Designing a nanobody against a phosphoserine phosphatase

The target, phosphoserine phosphatase from Chishuiella changwenlii: MDRKVVFDFDETLIKVNSFKSWVVFLWLHSIKKLNIKLFIKVSKLIISRKILKMDSHQEFKIKLMELKLHKSYDIAFGKKLSKYIHPIVFNYLKELEERKYKIAISSAAPNRYLERFVKDYISDKVLVIGAFLENGNLIENFEQNKITNLIQQGFIKENEKIELFFTDSYHDLELIKLAKKTYLISPSKKSKAIILKDLSDRVEVIE

The starting binder, a nanobody (VHH): DVQLQASGGGSVQAGGSLRLSCVASQNIDDFLWMGWYRQVPGSQRERVALILFSTPIYAGSVEGRFTISRDNAKNSIYLQMNNLKPEDSAVYYCRAYLSGEYWGQGTQVTVSS

This is the structural model for those sequences.
């Protein structure tokens, strides 16, 4: 019997926001490696997004995902991010995997660094779904899109319940409703209030 | 059907210790988690401790004083309760989860000043 478990990534499987960490990493690592062209390009993207407010978050994300980076950047970022793996969540994932549960990691993070990180530091036997580019268009993996993408990837069938879900955020309310049980990992006061108002019977909070 | 049988409750003076046991009618490795909850009359059950396979998680009020453990060979989980306080007085229930939840019968713990 295939039992299915889904993990959010940011602030759940890892203790930080990986996209913010990635932007800072690219900026600092390009300087460290004396890659002046990349440093200037990342600096212009940050200025355009944060100071001049010429780019939306989505446009900023697309431009960063389109950067041509040597493979060593993804390896180096993965190593730095590995220091933030949540030990309780990671250990439970590995115990579920040992017991033959089918596992997916579903994140709004760019697939670009997400897939390598999960393969290198988490597991090579789990489905990984992040945001990606298709013909220059951003395919988000956020809120309701997380369910749609799990179905499109063949992880679940339409209207199929999942056994467990791990998240920190009310942005995942639709997946919480689809799950028989949810672990809510170190949630903000806002997320805790919104989720527990109507869904407390299916949620366990882990601080 | 799954049955959980809790035992080990009793009366102790403040500062004393008790060990609760919960025996399951099937292999406890089948459960996604097990745990201990407690209830004072007129209140909701509150979580005391969970064990996620090998990883324990405690309520803040008992951390450092209580230890949850499991013994797969005996299909049992335990709650070692040290340095007991009057506010720990409650009926203690064990819980297991596997696509639904199962509750044991309660065992009374009474801590006198």
């Amino acid at each position: 019997m295939d039992r299915k478990v889904v993990f959010d990534f940011d602030e759940t499987l890892i203790k930080v926001n990986s996209f913010k960490s990635w932007v800072v990493f690219l900026w600092l690592h390009s300087i460290k490696k004396l890659n002046i062209k990349l440093f200037i390009k990342v600096s212009k993207l940050i200025i355009s997004r944060k100071i001049l407010k010429m780019d939306s978050h989505q446009e900023f994300k697309i431009k960063l995902m389109e950067l041509k980076l040597h493979k060593s950047y993804d390896i180096a970022f993965g190593k730095k991010l590995s220091k933030y793996i949540h030990p309780i969540v990671f250990n439970y994932l590995k115990e579920l995997e040992e017991r033959k549960y089918k596992i997916a990691i579903s994140s709004a993070a760019p697939n670009r660094y997400l897939e390598r990180f999960v393969k290198d530091y988490i597991s090579d036997k789990v489905l990984v779904i992040g945001a990606f580019l298709e013909n220059g268009n951003l395919i988000e993996n956020f809120e309701q899109n997380k369910i749609t993408n799990l179905i499109q990837q063949g992880f679940i069938k339409e209207n199929e319940k999942i056994e467990l879900f791990f998240t920190d955020s009310y942005h995942d309310l639709e997946l919480i409703k689809l799950a028989k049980k949810t672990y809510l990992i170190s949630p903000s006061k806002k997320s805790k209030a919104i989720i527990l108002k109507d869904l407390s019977d299916r949620v366990e909070v882990i601080e | 059907d799954v049955q959980l049988q809790a035992s080990g409750g009793g009366s102790v003076q403040a500062g004393g210790s008790l060990r609760l046991s919960c025996v399951a009618s099937q292999n406890i490795d089948d459960f996604l988690w097990m745990g201990w909850y407690r209830q004072v009359p007129g209140s909701q059950r509150e979580r005391v401790a969970l064990i996620l396979f090998s990883t324990p998680i405690y309520a803040g009020s008992v951390e450092g004083r209580f230890t949850i453990s499991r013994d797969n060979a005996k299909n049992s989980i335990y709650l070692q309760m040290n340095n007991l306080k009057p506010e720990d007085s409650a009926v203690y229930y064990c819980r297991a989860y596997l696509s639904g939840e199962y509750w044991g019968q309660g065992t009374q713990v009474t801590v006198s000043s």

The site combines a helical face of the target (I88, Y92, E95, L96, R99), strand residues (L164, F166, K181, Y183, E204, V205, I206) and loop residues (Y101, E163, K180, D201). The binder's CDR2 lies along the helical face, CDR1 reaches from there to the strands, and CDR3 meets the charged region around target E163 and K181. Numbering runs sequentially along each chain and follows no antibody scheme.

All structures and binding effects here come from computational prediction, not from laboratory measurement. Every edit is to the binder, and each variant is made from the baseline, the best design so far.

1. Next to the baseline, the D29→S, L32→V, F53→L variant is predicted to bind far worse. In CDR1, D29 forms a salt bridge with target R99, and L32 packs against target Y101, E163 and L164. In CDR2, F53 rests on the helical face. Losing a charge while shrinking two hydrophobic side chains may cost too much, but the variant has no reliable pose to confirm this. The starting design remains the baseline.

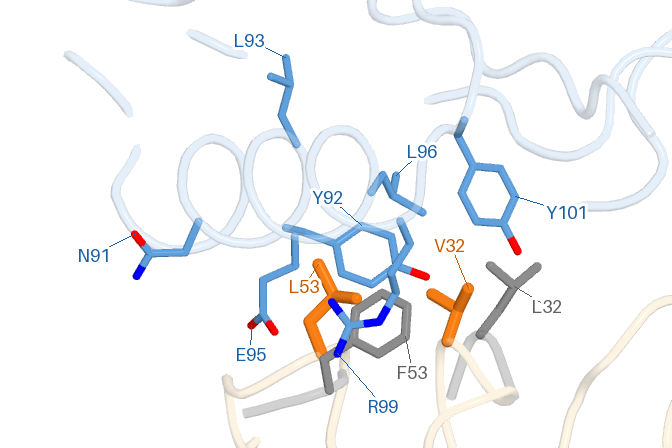
L32→V and F53→L, laid onto the baseline pose near target Y92, L96, R99 and Y101, with old side chains gray, new ones orange and target residues blue. Each close-up shows one of several predicted models, with close polar atoms joined by dashes; a bond that most other predictions lack is treated as absent in the text.

2. The entry for F53→Y, R95→D and Y97→F is a large predicted regression. In the baseline's CDR3, R95 pairs with target E204 despite the like charge of target K181 nearby, and Y97 packs on that lysine. Aspartate could turn the attraction to E204 into repulsion. The variant cannot be placed with confidence, however, and the edits cannot be judged separately.

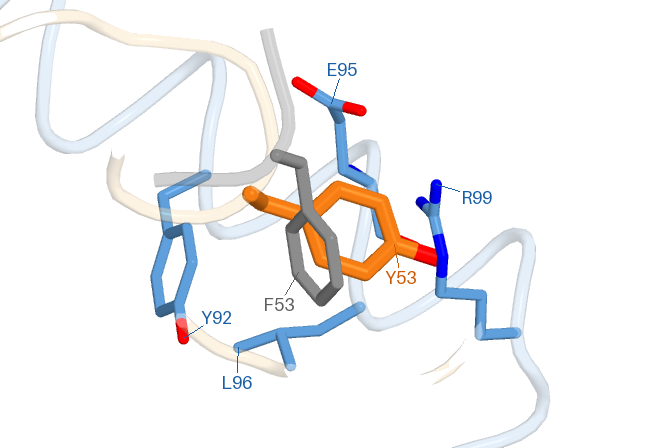
F53→Y, laid onto the baseline pose beside target Y92, E95, L96 and R99.

3. With F53→Y and L98→P, affinity is estimated to be far below the baseline's. Tyrosine adds a hydroxyl to a ring that packs against target Y92, E95, L96 and R99. Binder L98 only grazes target R3, so proline would more likely act by constraining the CDR3 backbone. No dependable pose emerges to test either idea.

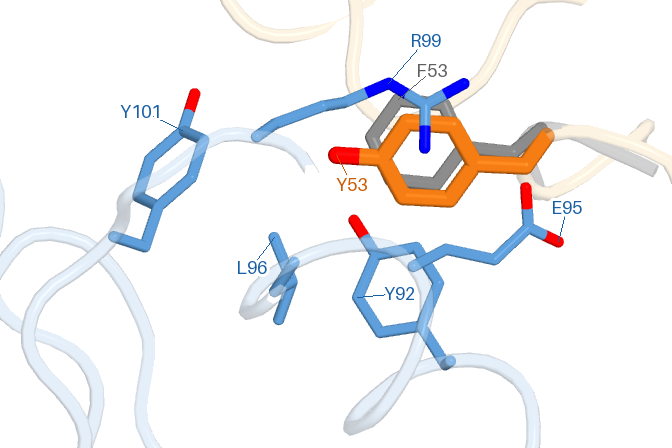
F53→Y on the baseline pose, with target Y92, E95, L96, R99 and Y101.

4. Taken as a whole, the L52→T, S54→K, S99→K variant is expected to bind much less tightly than the baseline. Binder L52 packs on target Y92 and Y183, while S54 and S99 hydrogen-bond to target E95 and E163, respectively. Lysine complements glutamate in charge, but may be too long to replace a close serine contact. The binding geometry is unresolved.

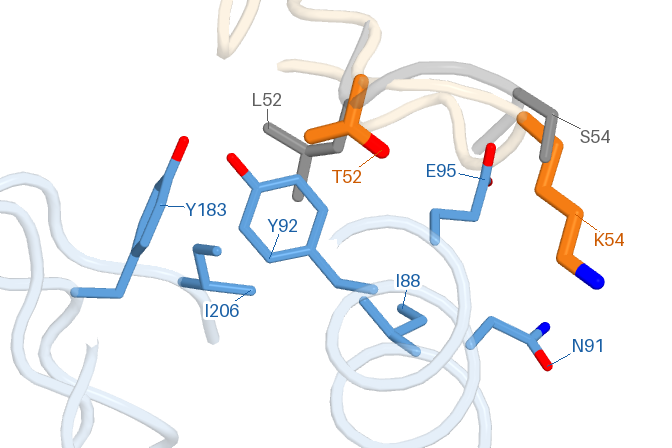
L52→T and S54→K on the baseline pose, near target Y92, E95, Y183 and I206.

5. Consider F53→L, I57→K and Y97→F. Together they hurt predicted binding severely. The edits at 53 and 97 keep hydrophobic character, whereas lysine puts a charge where CDR2's I57 packs against target I88 and I206. That mismatch is a plausible cause, although no trustworthy pose supports it.

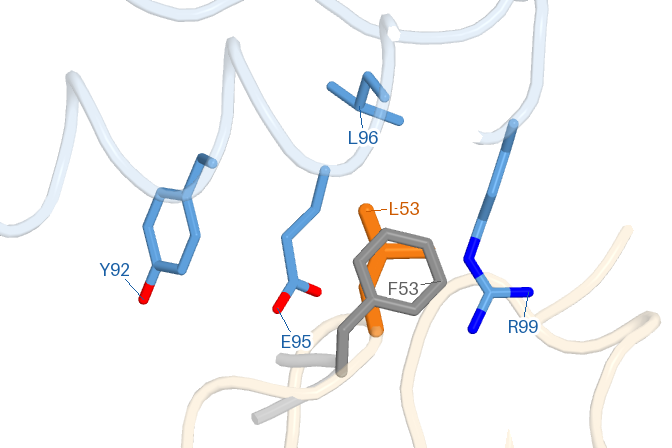
F53→L beside target Y92, E95, L96 and R99.

6. With S54→G and T55→N in place, the target is predicted to be engaged far worse than by the baseline. Glycine removes the hydroxyl that bonds to target E95 and loosens the backbone. Asparagine is more polar than the threonine that packs on target I88. Either could unsettle CDR2, and the model finds no convincing placement.

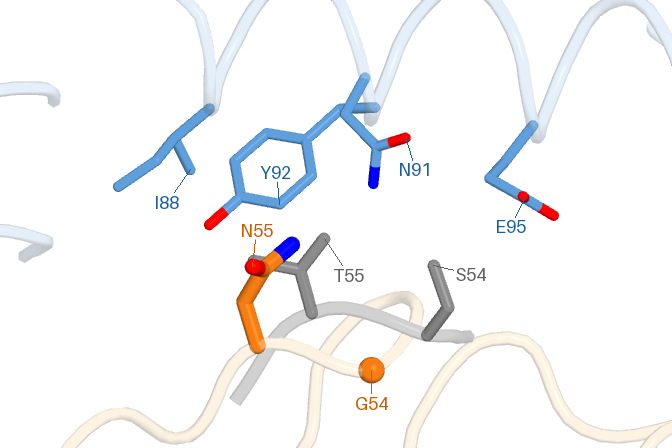
S54→G and T55→N near target I88, N91, Y92 and E95.

7. Compared with the baseline, the T55→Y, R95→K variant binds much worse in the prediction. Tyrosine needs considerably more room beside target I88. Lysine retains the positive charge that pairs with target E204, but has less reach and fewer hydrogen-bond donors than arginine. With the pose uncertain, both explanations remain conjecture.

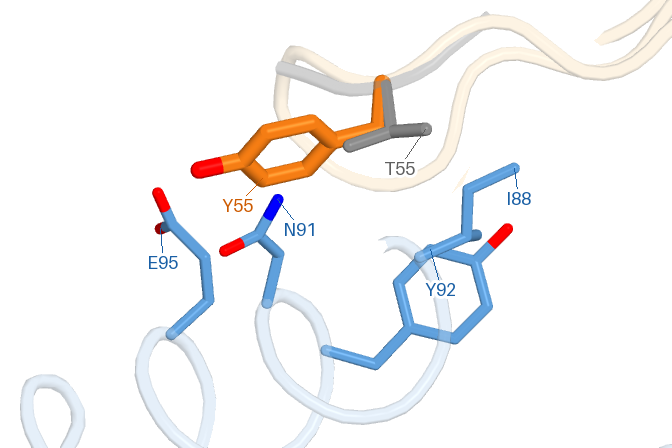
T55→Y near target I88, N91, Y92 and E95.

8. For F53→A, S54→P and Y97→I, the computed result is a steep regression. Alanine gives up most of the surface that covers the helical face. Proline has neither the hydroxyl nor the backbone NH of serine, so it probably cannot hold target E95. Isoleucine also replaces the ring against target K181. No credible complex is obtained.

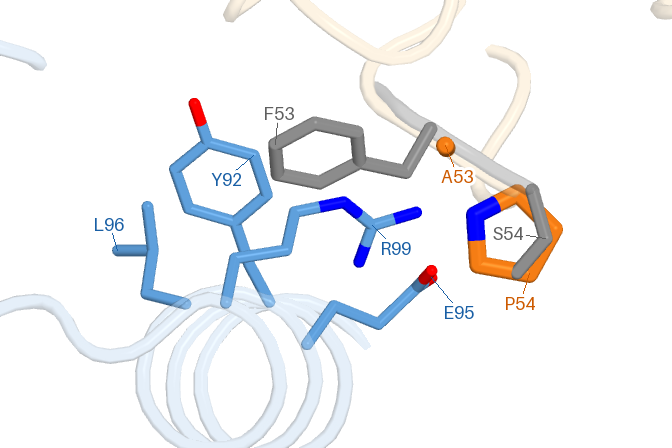
F53→A and S54→P, laid onto the baseline pose beside target Y92, E95, L96 and R99.

9. The affinity of the R95→Y, Y97→L, L98→P variant is estimated to fall far short of the baseline's. CDR3 loses the charge that pairs with target E204 and the ring that lies on target K181, and it gains a backbone constraint. The pose is too uncertain to show which matters most.

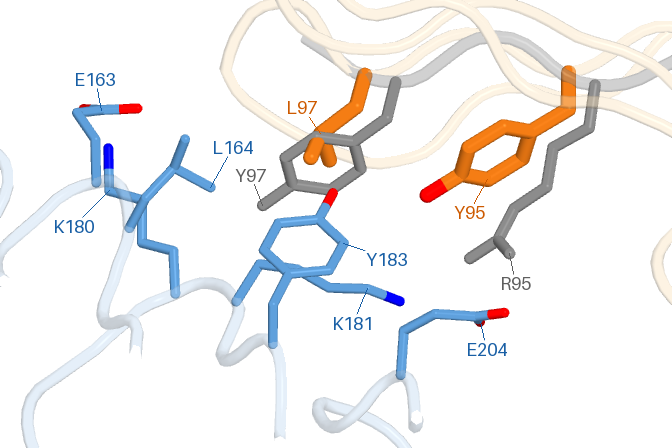
R95→Y and Y97→L near target L164, K180, K181, Y183 and E204.

10. The F53→L, T55→I, L98→W variant is likewise expected to bind far less tightly than the baseline. Isoleucine seems a reasonable partner for target I88, while tryptophan adds bulk at a position that scarcely reaches the target. The baseline contacts offer no clear explanation, and the variant has no reliable pose. The starting design still stands.

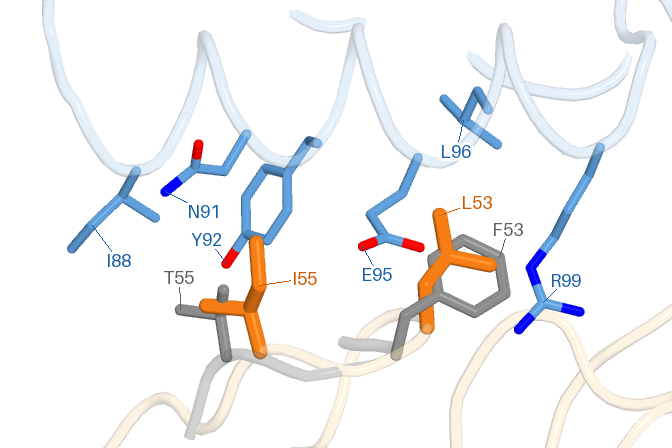
F53→L and T55→I near target I88, Y92, E95, L96 and R99.

11. Now take W33→S, F53→L and I57→Y. They help predicted binding. In CDR1, serine gives up tryptophan's packing on target L164 and K181 and only brushes target Y183. L53 preserves the contacts with target Y92, E95, L96 and R99. Y57 leaves target I88 but keeps I206, and it both packs on and hydrogen-bonds to target Y92. Binder D29 also gains a backbone hydrogen bond to target R99. Less central bulk and a new polar anchor may seat the binder better, though no edit is isolated. Leucine at 53, present in earlier losing variants, is evidently workable in this company. This variant becomes the baseline.

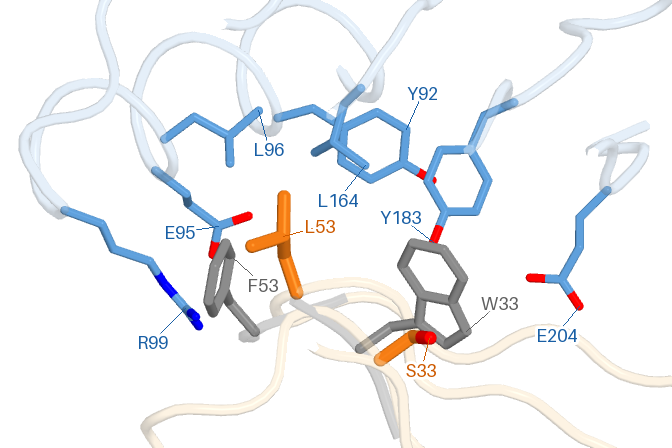
W33→S and F53→L among target Y92, E95, L96, R99, L164 and Y183.

12. With L50→N and S99→R in place, modelled engagement is far worse than the new baseline's. CDR2's L50 lightly touches target E204 and I206, and S99 hydrogen-bonds to target E163. Like lysine earlier, arginine may be too long for that contact, and it brings positive charge toward target K180. No firm pose is available to check this.

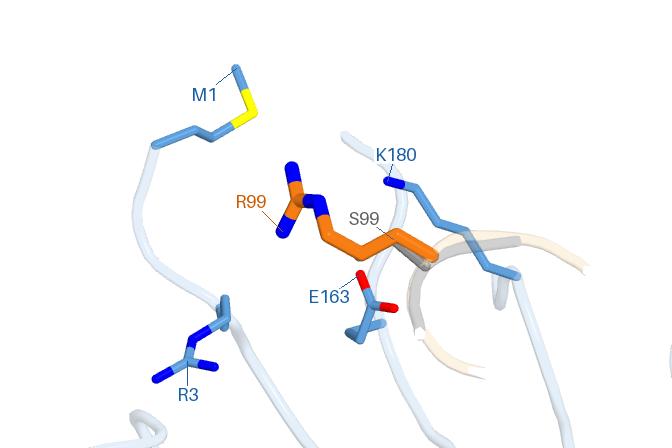
S99→R on the baseline pose, with target M1, R3, E163 and K180.

13. Next to the baseline, the S33→I, L53→V variant is predicted to bind far worse. I33 packs on target K181 and Y183, but the shorter V53 loses target Y92 and L96. Although binder L50 and L52 gain packing, CDR3 loses the hydrogen bond from S99 to target E163 and the salt bridge from E101 to target K181. The added packing apparently does not repay these losses, and the edits are dropped.

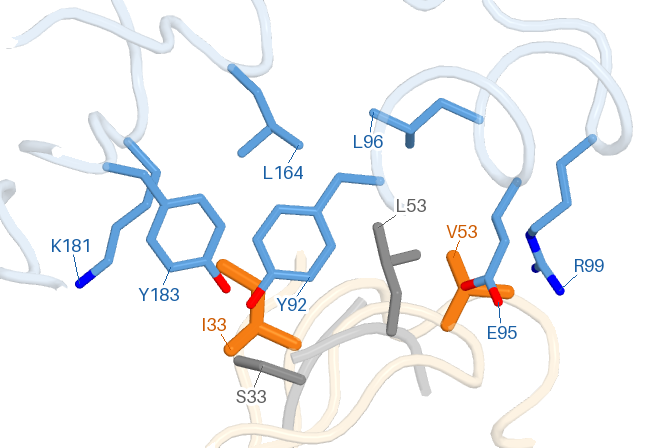
S33→I and L53→V near target Y92, L96, R99, K181 and Y183.

14. The entry for Y97→F and E101→D is a predicted improvement on the baseline. Where Y97 packs only on target K181, F97 also reaches target L164 and K180. The shorter D101 keeps the salt bridge to target K181. A ring without a hydroxyl may fit better among the leucine and the hydrocarbon stems of the lysines. Still, the edits arrive together, and Y97→F does not rescue variants 2 and 5. Both edits carry forward into the baseline.

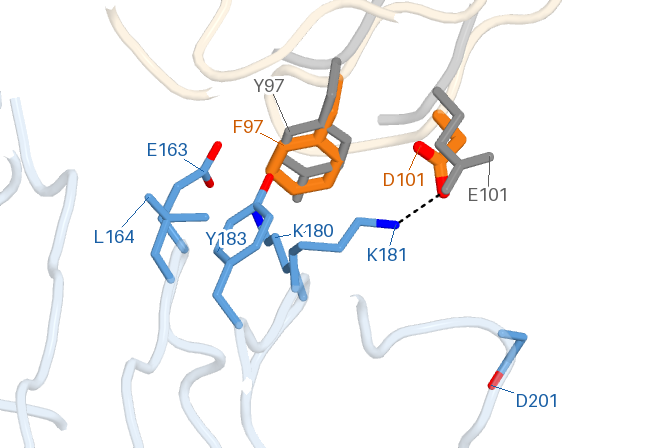
Y97→F and E101→D near target L164, K180, K181 and D201.

15. With L50→F and L53→F, estimated affinity is far lower than the baseline's. F50 packs on target E204, replacing light touches on target Y183 and I206. F53 adds target R99 to the leucine's contacts, and binder L32 also reaches that arginine. Yet CDR1 loses the backbone hydrogen bond from F31 to target R99, the hydrogen bond from S33 to target Y183, and L32's packing on target E163. The larger rings may push CDR1 out of position.

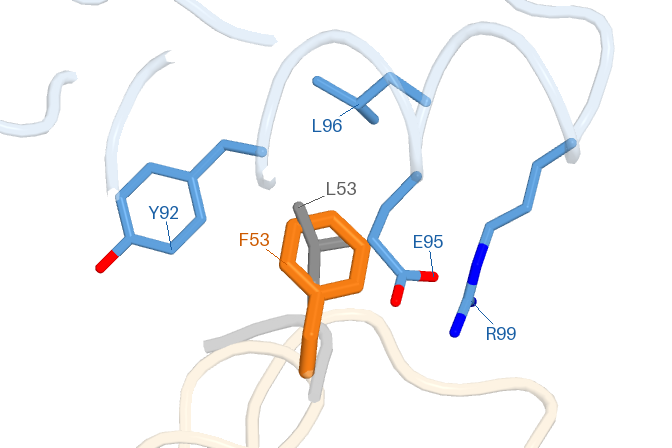
L53→F beside target Y92, E95, L96 and R99.

16. The L50→D, S99→E variant is expected to bind much less tightly than the baseline. E99 keeps the backbone hydrogen bond to target E163 and gains a salt bridge with target K180, but replaces serine's side-chain bond to E163 with a like charge. D50 merely brushes target Y183. Binder L52 trades target I206 for F166, and Y57 trades its hydrogen bond to target Y92 for one to the backbone of target E207. Repulsion and a shifted CDR2 plausibly outweigh the new bridge, and the baseline stays.

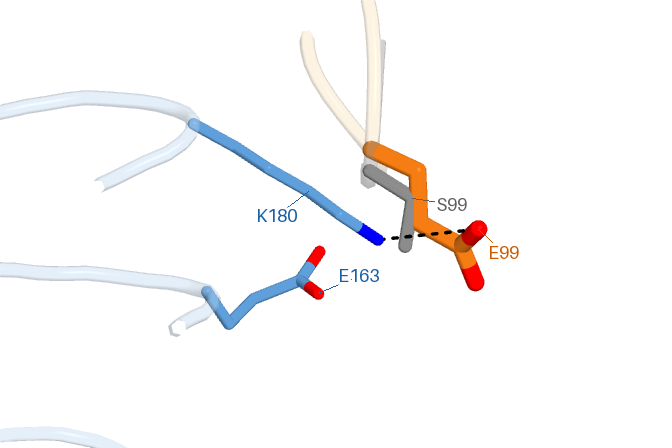
S99→E with target E163 and K180.

17. Consider F31→L, L32→Y and F97→M. They hurt predicted binding badly. L31 retains the backbone hydrogen bond to target R99, and Y32 keeps the leucine's packing while adding a hydrogen bond to target E163. M97, however, loses target L164 and K180, and the salt bridge from binder D101 to target K181 disappears. The visible losses lie in CDR3, which suggests that a flexible methionine is a poor substitute for the ring, although the CDR1 edits may contribute.

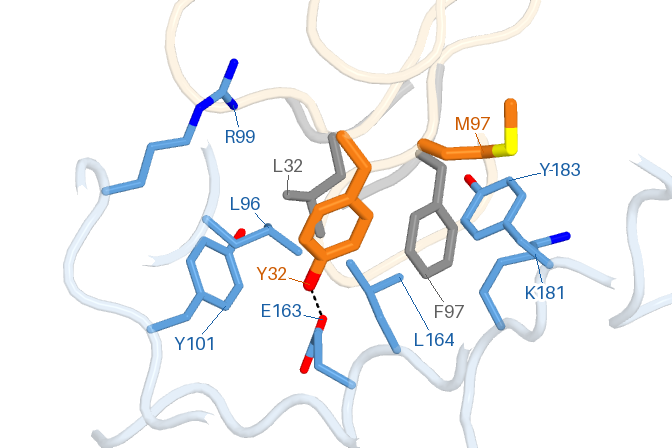
L32→Y and F97→M near target Y101, E163, L164, K181 and Y183.

The best design overall is variant 14, which carries W33→S, F53→L, I57→Y, Y97→F and E101→D. It has a confidently modelled interface and is predicted to bind far better than the start.

Its sequence: DVQLQASGGGSVQAGGSLRLSCVASQNIDDFLSMGWYRQVPGSQRERVALILLSTPYYAGSVEGRFTISRDNAKNSIYLQMNNLKPEDSAVYYCRAFLSGDYWGQGTQVTVSS

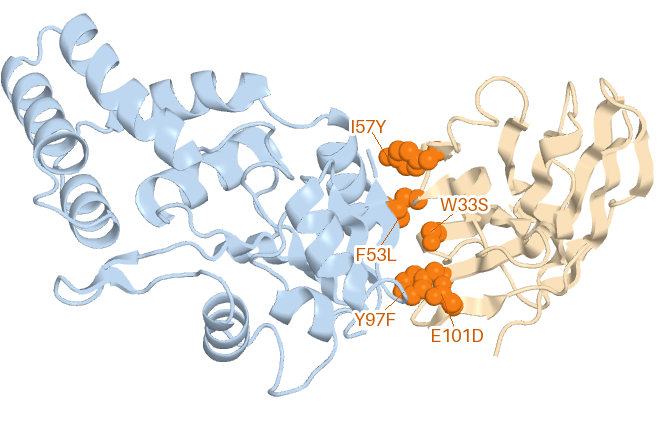
The final complex, with the target pale blue, the binder pale orange and the side chains that differ from the start as orange spheres.

On this target's helical face, the predictions favor leucines at binder positions 52 and 53 against target Y92, a serine at 54 bonded to target E95, and a tyrosine at 57 that bonds to target Y92 and packs on I206. In CDR1, they favor backbone hydrogen bonds from 30 and 31 to target R99, leucine at 32 against target Y101 and L164, and a small hydroxyl-bearing side chain at 33 for target Y183.

In CDR3, the favored pattern is phenylalanine at 97 against target L164, K180 and K181, serine at 99 for target E163, and aspartate at 101 for target K181. Binder framework residues Y37 and R47 hold target E204, though neither is varied here.

The predictions disfavor variants with long charged side chains at 54 or 99, proline at 54 or 98, side chains smaller than leucine at 53, or replacements at 50, 55 or 95. Every variant combines edits, so these cautions apply most firmly to the combinations tried. Above all, avoid gaining a local contact at the expense of the existing hydrogen bonds and salt bridges in CDR1 and CDR3.